The target was a DUF1493 family protein from Spirosoma.

Target sequence: MDELFTRLGQQWDETGFFGLLRDQNLRFDLGEQALEILKEIDFSELDQIPKQYISLLWFIPISMEWQGQRLADRTEKSILHQYIKLQSEILNELERILDVP

Starting nanobody (VHH), numbered sequentially along the chain: QVQLQESGGGLVEAGGSLRLSCLGSGLTDSLLLAGWFRQAPGKEREFVASIIWSDGITNYADSVKGRFTISRDNAKNTVYLQMSSLKPEDTAVYYCAGMLSLRSFVWGQGTQVTVSS

In silico complex, binder last:
């Protein structure tokens, strides 16, 4: 669990998928790593989401939505489609992790 | 129709304070998260602050930590941004954002904040 927290936090750093996405540097290889980290997260046996994860998880949806809007104006259609597919896969995992519809 | 309406923007001298408000209407359920973004002339919109509605946990961009405070009032469906120690680089249009679901968002129309030197 602590290792997953560290690995997820690194995705927000200047070399991680979400950190680089903030600067419109889209790295699908890193996006797949972020997705794999999310797939390893399982809070189903806990009474509540561990506090240290809250900010790292809850900011993903709005961050990806905002950056996707920026990409739509400047990116080839095929790359945007790939981004939207990755976004959907990440959001599927977040729906599981956060236990929301 | 969910709508967000910002107010409280204006002209203020450097070092001064302003309080922005964001009123939500048309909500059938509470927001999951509310936040503030800003866009300076010629720049991309950037994150300022957010609050998770259910438990009040906050997050801030490094550039505003210690100077800005986000809060919410459950009874009024309102989100606030208290801005203090304002700098000319805080000049921007400030947008309120609400997360209705992990896949659905609503944005306000924006309110102008101008900080003179």
């Amino acid at each position: 669990m602590d290792e997953l927290f560290t690995r997820l936090g690194q995705q927000w750093d200047e070399t991680g998928f979400f950190g680089l996405l903030r600067d419109q540097n889209l790295r699908f290889d890193l996006g797949e790593q972020a997705l794999e980290i999310l797939k390893e997260i399982d809070f189903s046996e806990l009474d509540q989401i561990p506090k240290q994860y809250i900010s790292l998880l809850w900011f993903i949806p709005i961050s990806m939505e905002w950056q996707g809007q920026r990409l739509a104006d400047r990116t080839e259609k095929s790359i945007l489609h790939q981004y939207i597919k990755l976004q959907s896969e990440i959001l599927n995992e977040l729906e599981r992790i956060l236990d929301v519809p | 129709q969910v709508q967000l309406q910002e107010s409280g923007g204006g002209l203020v001298e450097a070092g001064g304070s302003l309080r922005l408000s964001c009123l939500g209407s048309g909500l059938t359920d509470s927001l999951l998260l509310a936040g503030w973004f800003r866009q300076a002339p010629g720049k991309e919109r950037e994150f300022v602050a957010s609050i998770i509605w259910s438990d009040g946990i906050t997050n801030y961009a490094d550039s505003v930590k210690g100077r800005f405070t986000i809060s919410r009032d459950n009874a009024k469906n309102t989100v606030y941004l208290q801005m203090s120690s304002l700098k000319p680089e805080d000049t921007a249009v400030y947008y309120c954002a609400g997360m209705l679901s992990l896949r659905s968002f609503v944005w306000g129309q924006g309110t102008q904040v101008t900080v003179s030197s």

Every structure and binding outcome described here came from computation rather than experiment.

The first step was L102V, in the binder's CDR3, where the leucine lay against target residues W58, P61, L94, E95 and V100. The mutant was predicted to be on par with the starting design, which remained the current lead. Valine kept P61 and E95 and picked up target L91, while letting go of the others. A smaller hydrophobic side chain could apparently settle into a slightly different part of the same patch at little cost.

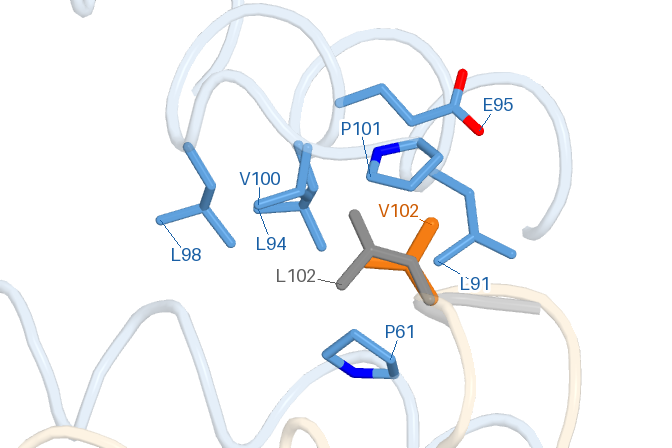
L102V beside target P61, L91, L94, E95 and V100, with the old side chain in gray, the new one in orange and target residues in blue. Here and below, any dashes link polar atoms that lie close in one sampled model; the text counts only contacts that most of the models share.

Next came L32A, in CDR1, where the leucine rested on target W58. The computed result was essentially unaltered binding, and the mutation was not kept. Alanine only grazed the tryptophan, so the packing that binder L32 supplied probably contributed little.

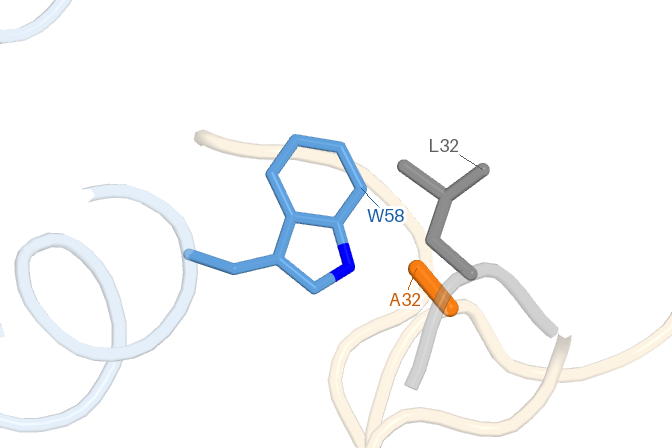
L32A in the binder, next to target W58.

A97R put a long, charged side chain at the base of CDR3, where alanine had only brushed target I62. With this mutation the binder was expected to hold the target about as strongly, and the current lead stayed. The arginine formed a salt bridge with target E65, and binder I52 gained contact with target F59, but the framework residues F37 and F47 came away from target I62 and F59, respectively. The gains and losses may simply have cancelled.

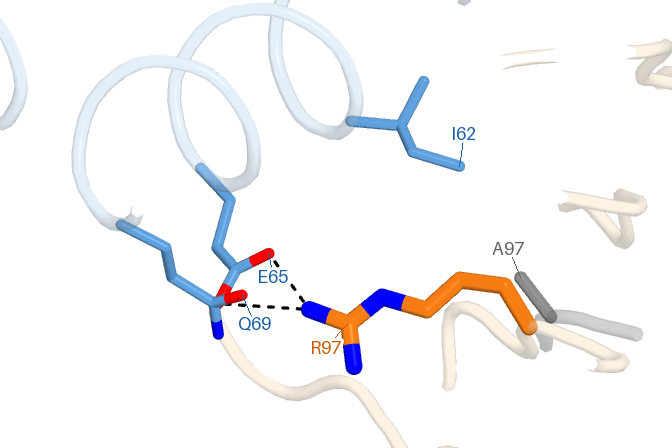
A97R with target I62, E65 and Q69.

The following step looked at L102N, replacing the leucine that sat among target W58, P61 and L94 with a polar residue of similar size. The prediction was greatly reduced binding. The variant had no reliable placement on the target, so there were no new contacts to read. An amide is costly to bury without hydrogen-bond partners, which may be why asparagine failed where valine had been tolerated.

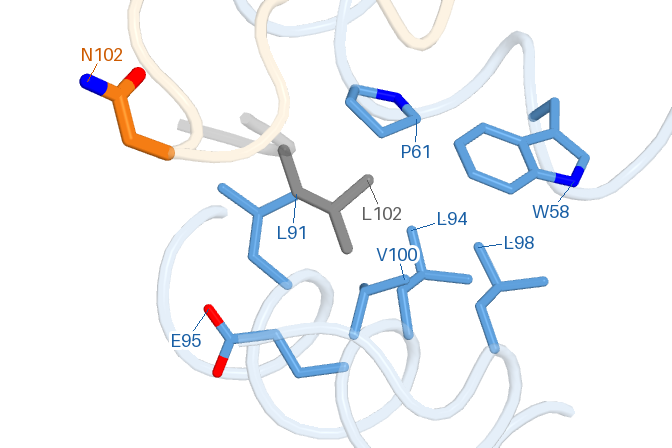
L102N overlaid on the earlier design's pose, among target W58, P61, L94, E95 and V100.

F105R changed the CDR3 phenylalanine that lay across target P61, I62 and E65. When arginine went in, predicted affinity fell sharply, and the complex could not be modelled with confidence. Although target E65 offered a possible charge partner, the neighbouring proline and isoleucine presented a nonpolar surface that was probably a poor home for a guanidinium group.

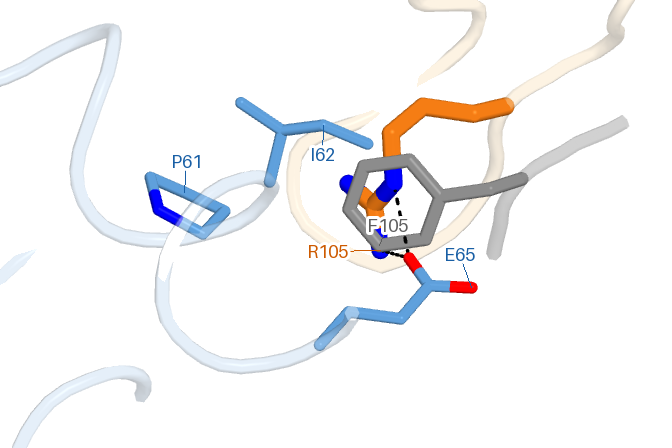
F105R with target P61, I62 and E65.

L102G removed the side chain that had covered target W58, P61, L94, E95 and V100. This was likely a far poorer binder than the current lead, and no convincing bound arrangement emerged. Glycine would leave the hydrophobic patch uncovered and might also loosen CDR3. Together with the valine and asparagine results, it suggested that the position needed some nonpolar bulk.

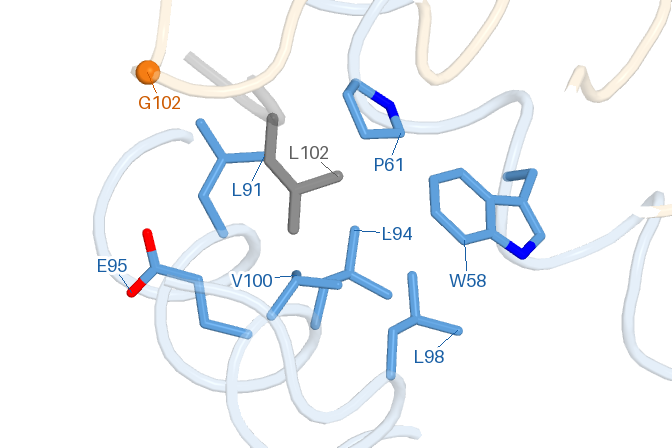
L102G overlaid on the earlier design's pose, with target W58, P61, L94, E95 and V100.

The neighbouring CDR3 residue was changed by R103L. The arginine had leaned on target L91, hydrogen-bonded to N92 and formed a salt bridge with E95. Computed binding was much weaker, and the binder's position on the target was left uncertain. Leucine could in principle mimic the arginine's aliphatic stem, but it offered neither charge nor hydrogen-bond donors, so the polar end of the arginine seemed to matter.

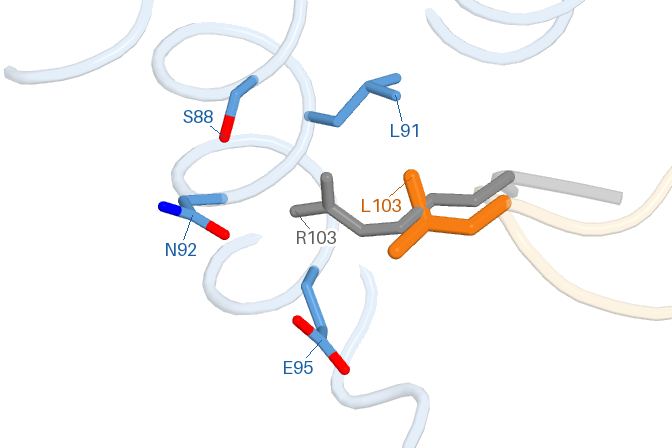
R103L beside target S88, L91, N92 and E95.

In CDR2, I52N replaced an isoleucine that packed against target W58. So mutated, the nanobody was expected to bind less strongly than the current lead. Asparagine made only glancing contact with target I54 and W58. The likely cost was the exchange of a snug hydrocarbon contact for a polar group beside nonpolar side chains.

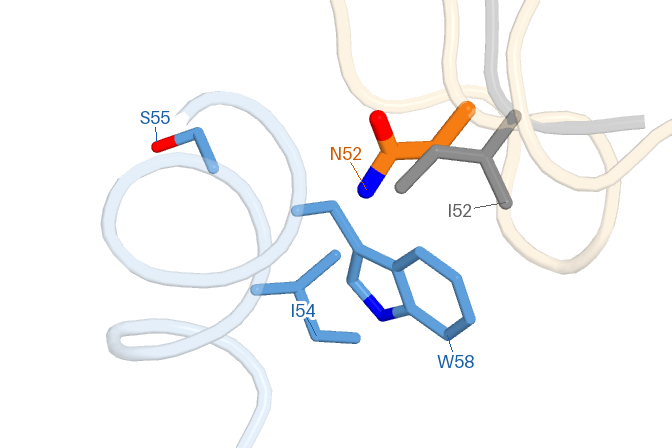
I52N near target I54, S55 and W58.

Then came R103S, putting a small polar residue in place of the arginine that engaged target L91, N92 and E95. The predicted call was a large reduction in binding. Serine scarcely reached L91, and both the hydrogen bond and the salt bridge were gone. Polarity alone was apparently insufficient, and the site seemed to need the arginine's reach and positive charge.

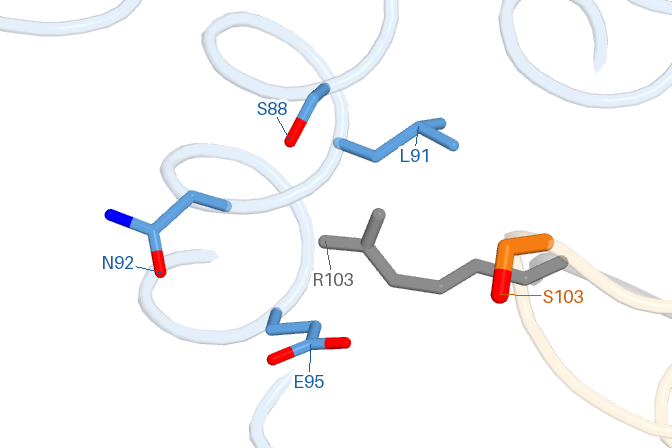
R103S with target S88, L91, N92 and E95.

F105I swapped the aromatic ring on target P61, I62 and E65 for a branched aliphatic group. With isoleucine in place, modelled affinity held, and the current lead was unchanged. Isoleucine covered the same target residues, while binder M99 gained contact with target I62. This suggested that an aromatic ring was dispensable here if enough hydrophobic bulk remained.

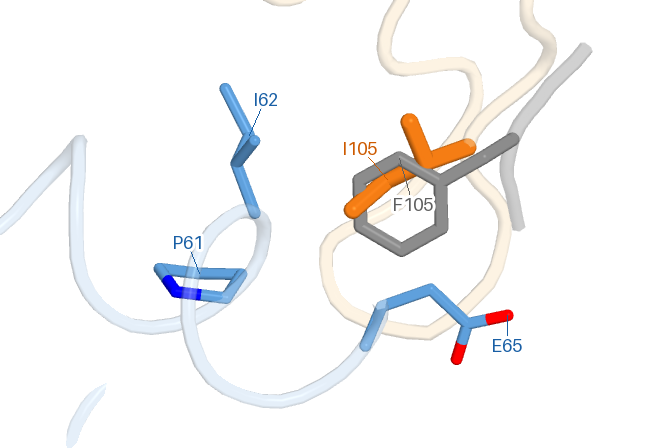
F105I against target P61, I62 and E65.

R103P placed a proline where arginine had met target L91, N92 and E95. The result was predicted to be a much poorer binder than the current lead, with no trustworthy docked structure. Proline could not supply the arginine's polar interactions and might also have distorted the loop. Since leucine and serine had fared badly too, losing the arginine was probably explanation enough.

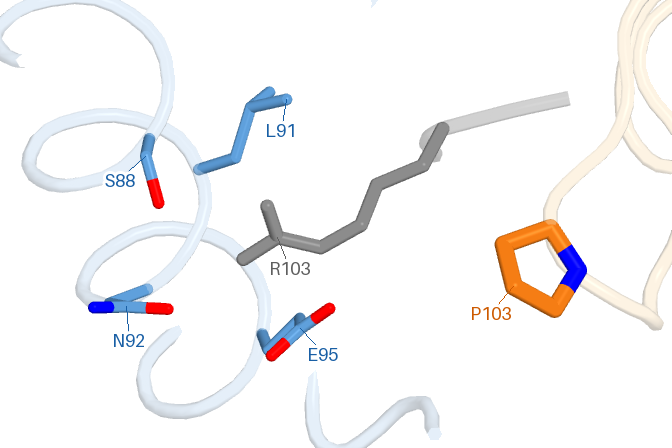
R103P overlaid on the earlier design's pose, beside target S88, L91, N92 and E95.

F105M introduced a flexible, unbranched side chain in place of the ring that covered target P61, I62 and E65. Binding was computed to be about the same, and phenylalanine stayed. Methionine packed only against E65, so the contacts did not readily explain why it was tolerated. Its length and nonpolar character may have been enough to occupy the space.

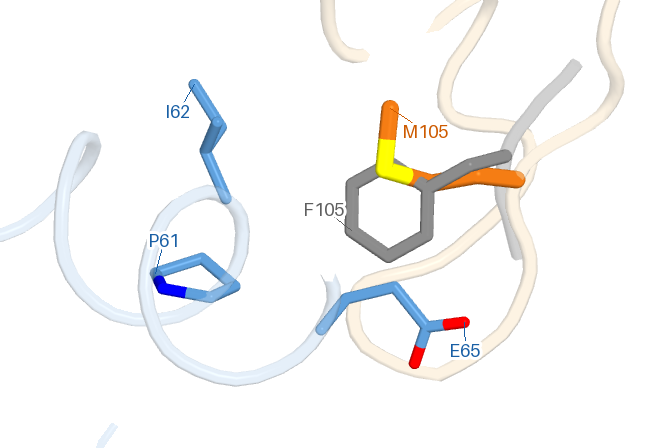
F105M alongside target P61, I62 and E65.

I52F enlarged the CDR2 residue that rested on target W58. Carrying this mutation, the binder was expected to bind far less strongly. Yet phenylalanine packed against both I54 and W58 of the target, so the contacts alone gave no reason for the drop. One possibility was that the larger, rigid ring fitted only at some cost to the way the surrounding surfaces met.

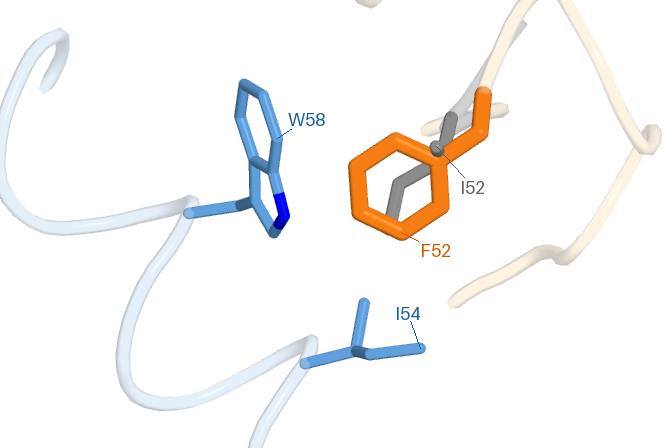
I52F with target I54 and W58.

The next step examined I52S, shrinking that same isoleucine on target W58 to a small hydroxyl-bearing residue. The prediction was a severe loss of binding. Serine made no consistent contact with the target. With asparagine, phenylalanine and serine all behind isoleucine, the position appeared to favor a hydrophobic side chain of moderate size.

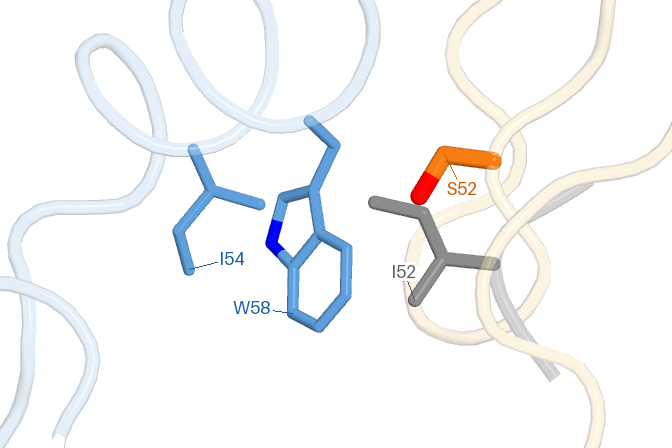
I52S near target I54 and W58.

A97L lengthened the alanine at the base of CDR3, which lay just within reach of target I62. When leucine went in, predicted affinity rose, and this variant became the current lead. The leucine still only brushed I62, so no new target contact accounted for the gain. It may have filled space within the binder and steadied CDR3, though that was only an inference.

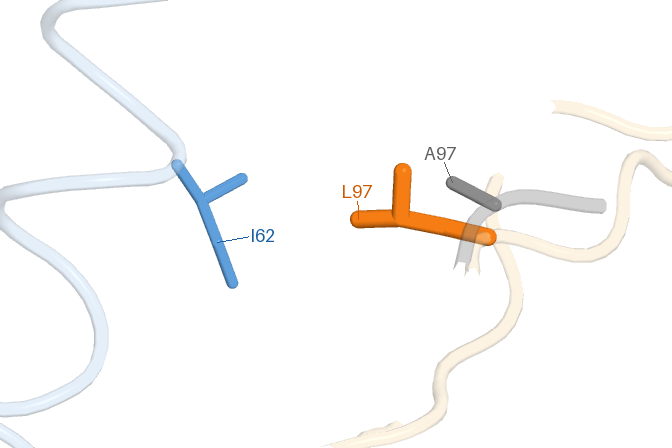
A97L next to target I62.

On the design carrying A97L, L33A trimmed a CDR1 leucine that packed against target W58 and I62. This was likely a better binder again, and it became the current lead with both mutations. Alanine itself had no lasting contact with the target, but the framework gained several. Binder E44 formed a salt bridge with target R74, binder R45 made a backbone hydrogen bond to target W66, and binder F47 packed against that same tryptophan. Removing the leucine may have let the nanobody seat its framework face more closely.

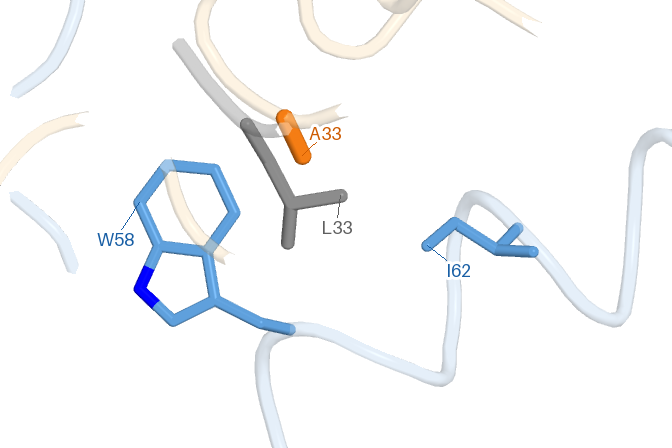
L33A with target W58 and I62.

F105V, made on this new background, shortened the residue lying over target P61, I62 and E65. The computation gave much weaker binding, and the mutation was dropped. Valine retained only E65, while binder I52 lost target I54 and binder M99 lost target W58. Methionine had also kept only E65 and been tolerated, so the wider losses seemed more telling. Valine may have been too small to support the surrounding packing, although isoleucine and methionine had been tried before A97L and L33A, which made the comparison imperfect.

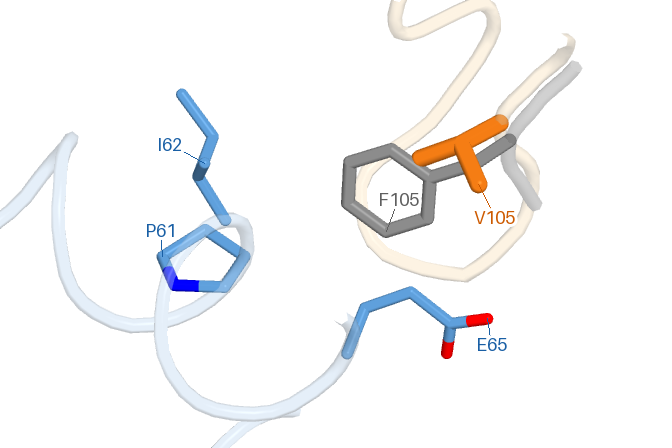
F105V beside target P61, I62 and E65.

M99V altered the CDR3 methionine that stretched across target W58, P61 and I62 in the current lead. With valine there, the nanobody was expected to bind much less strongly. Only the I62 contact survived at this position, and binder F105 lost its own contact with I62. A short, branched side chain probably could not span the surface that the longer, flexible methionine had followed.

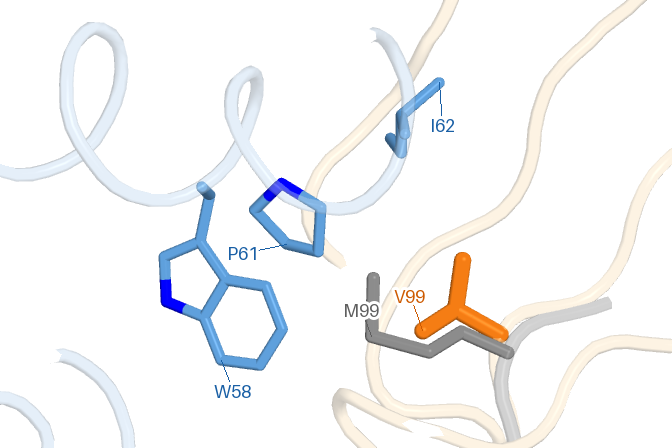
M99V with target W58, P61 and I62.

The best design overall carried A97L and L33A. It was predicted to bind far better than the starting nanobody, and its interface was modelled with confidence.

Final sequence: QVQLQESGGGLVEAGGSLRLSCLGSGLTDSLLAAGWFRQAPGKEREFVASIIWSDGITNYADSVKGRFTISRDNAKNTVYLQMSSLKPEDTAVYYCLGMLSLRSFVWGQGTQVTVSS

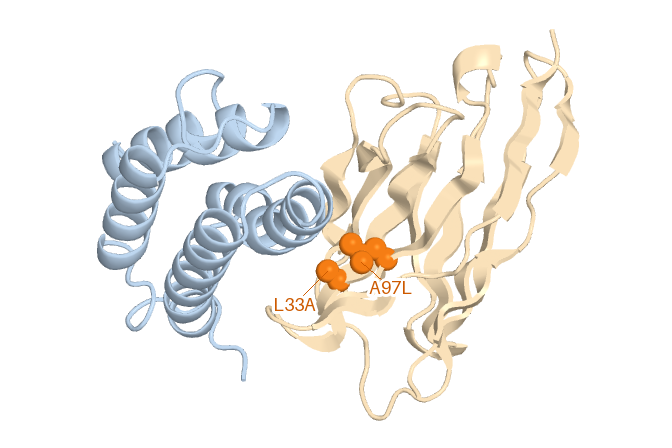
The whole final complex, with the target in pale blue, the binder in pale orange and the side chains changed by L33A and A97L as orange spheres.

Taken together, the predictions favored a binder that covered the target's helical, hydrophobic surface around W58, P61, I62 and L94 and met the nearby charges with opposite ones. CDR3 carried much of this. Binder position 99 did better with the reach of methionine than with valine, and position 102 needed a nonpolar side chain, either leucine or valine. Position 105 called for a sizeable hydrophobe, with phenylalanine, isoleucine and methionine comparable on the starting background. At 103, nothing tried could replace arginine, which in the final model hydrogen-bonded to target S88 and N92, lay against L91 and paired with E95.

Outside CDR3, the predictions favored isoleucine at binder position 52, against target I54 and W58. The framework also took part, with binder F37 and F47 covering target F59, I62 and W66 between them, and binder E44 pairing with target R70 and R74, although those framework positions were never mutated. Leucine was preferred at binder position 97 and alanine at 33, while the leucine at 32 was dispensable. The changes to avoid, by these predictions, were a polar residue or glycine at 102, a positive charge or too little bulk at 105, a shortened side chain at 99, loss of the arginine at 103, and either a polar group or a large ring at 52.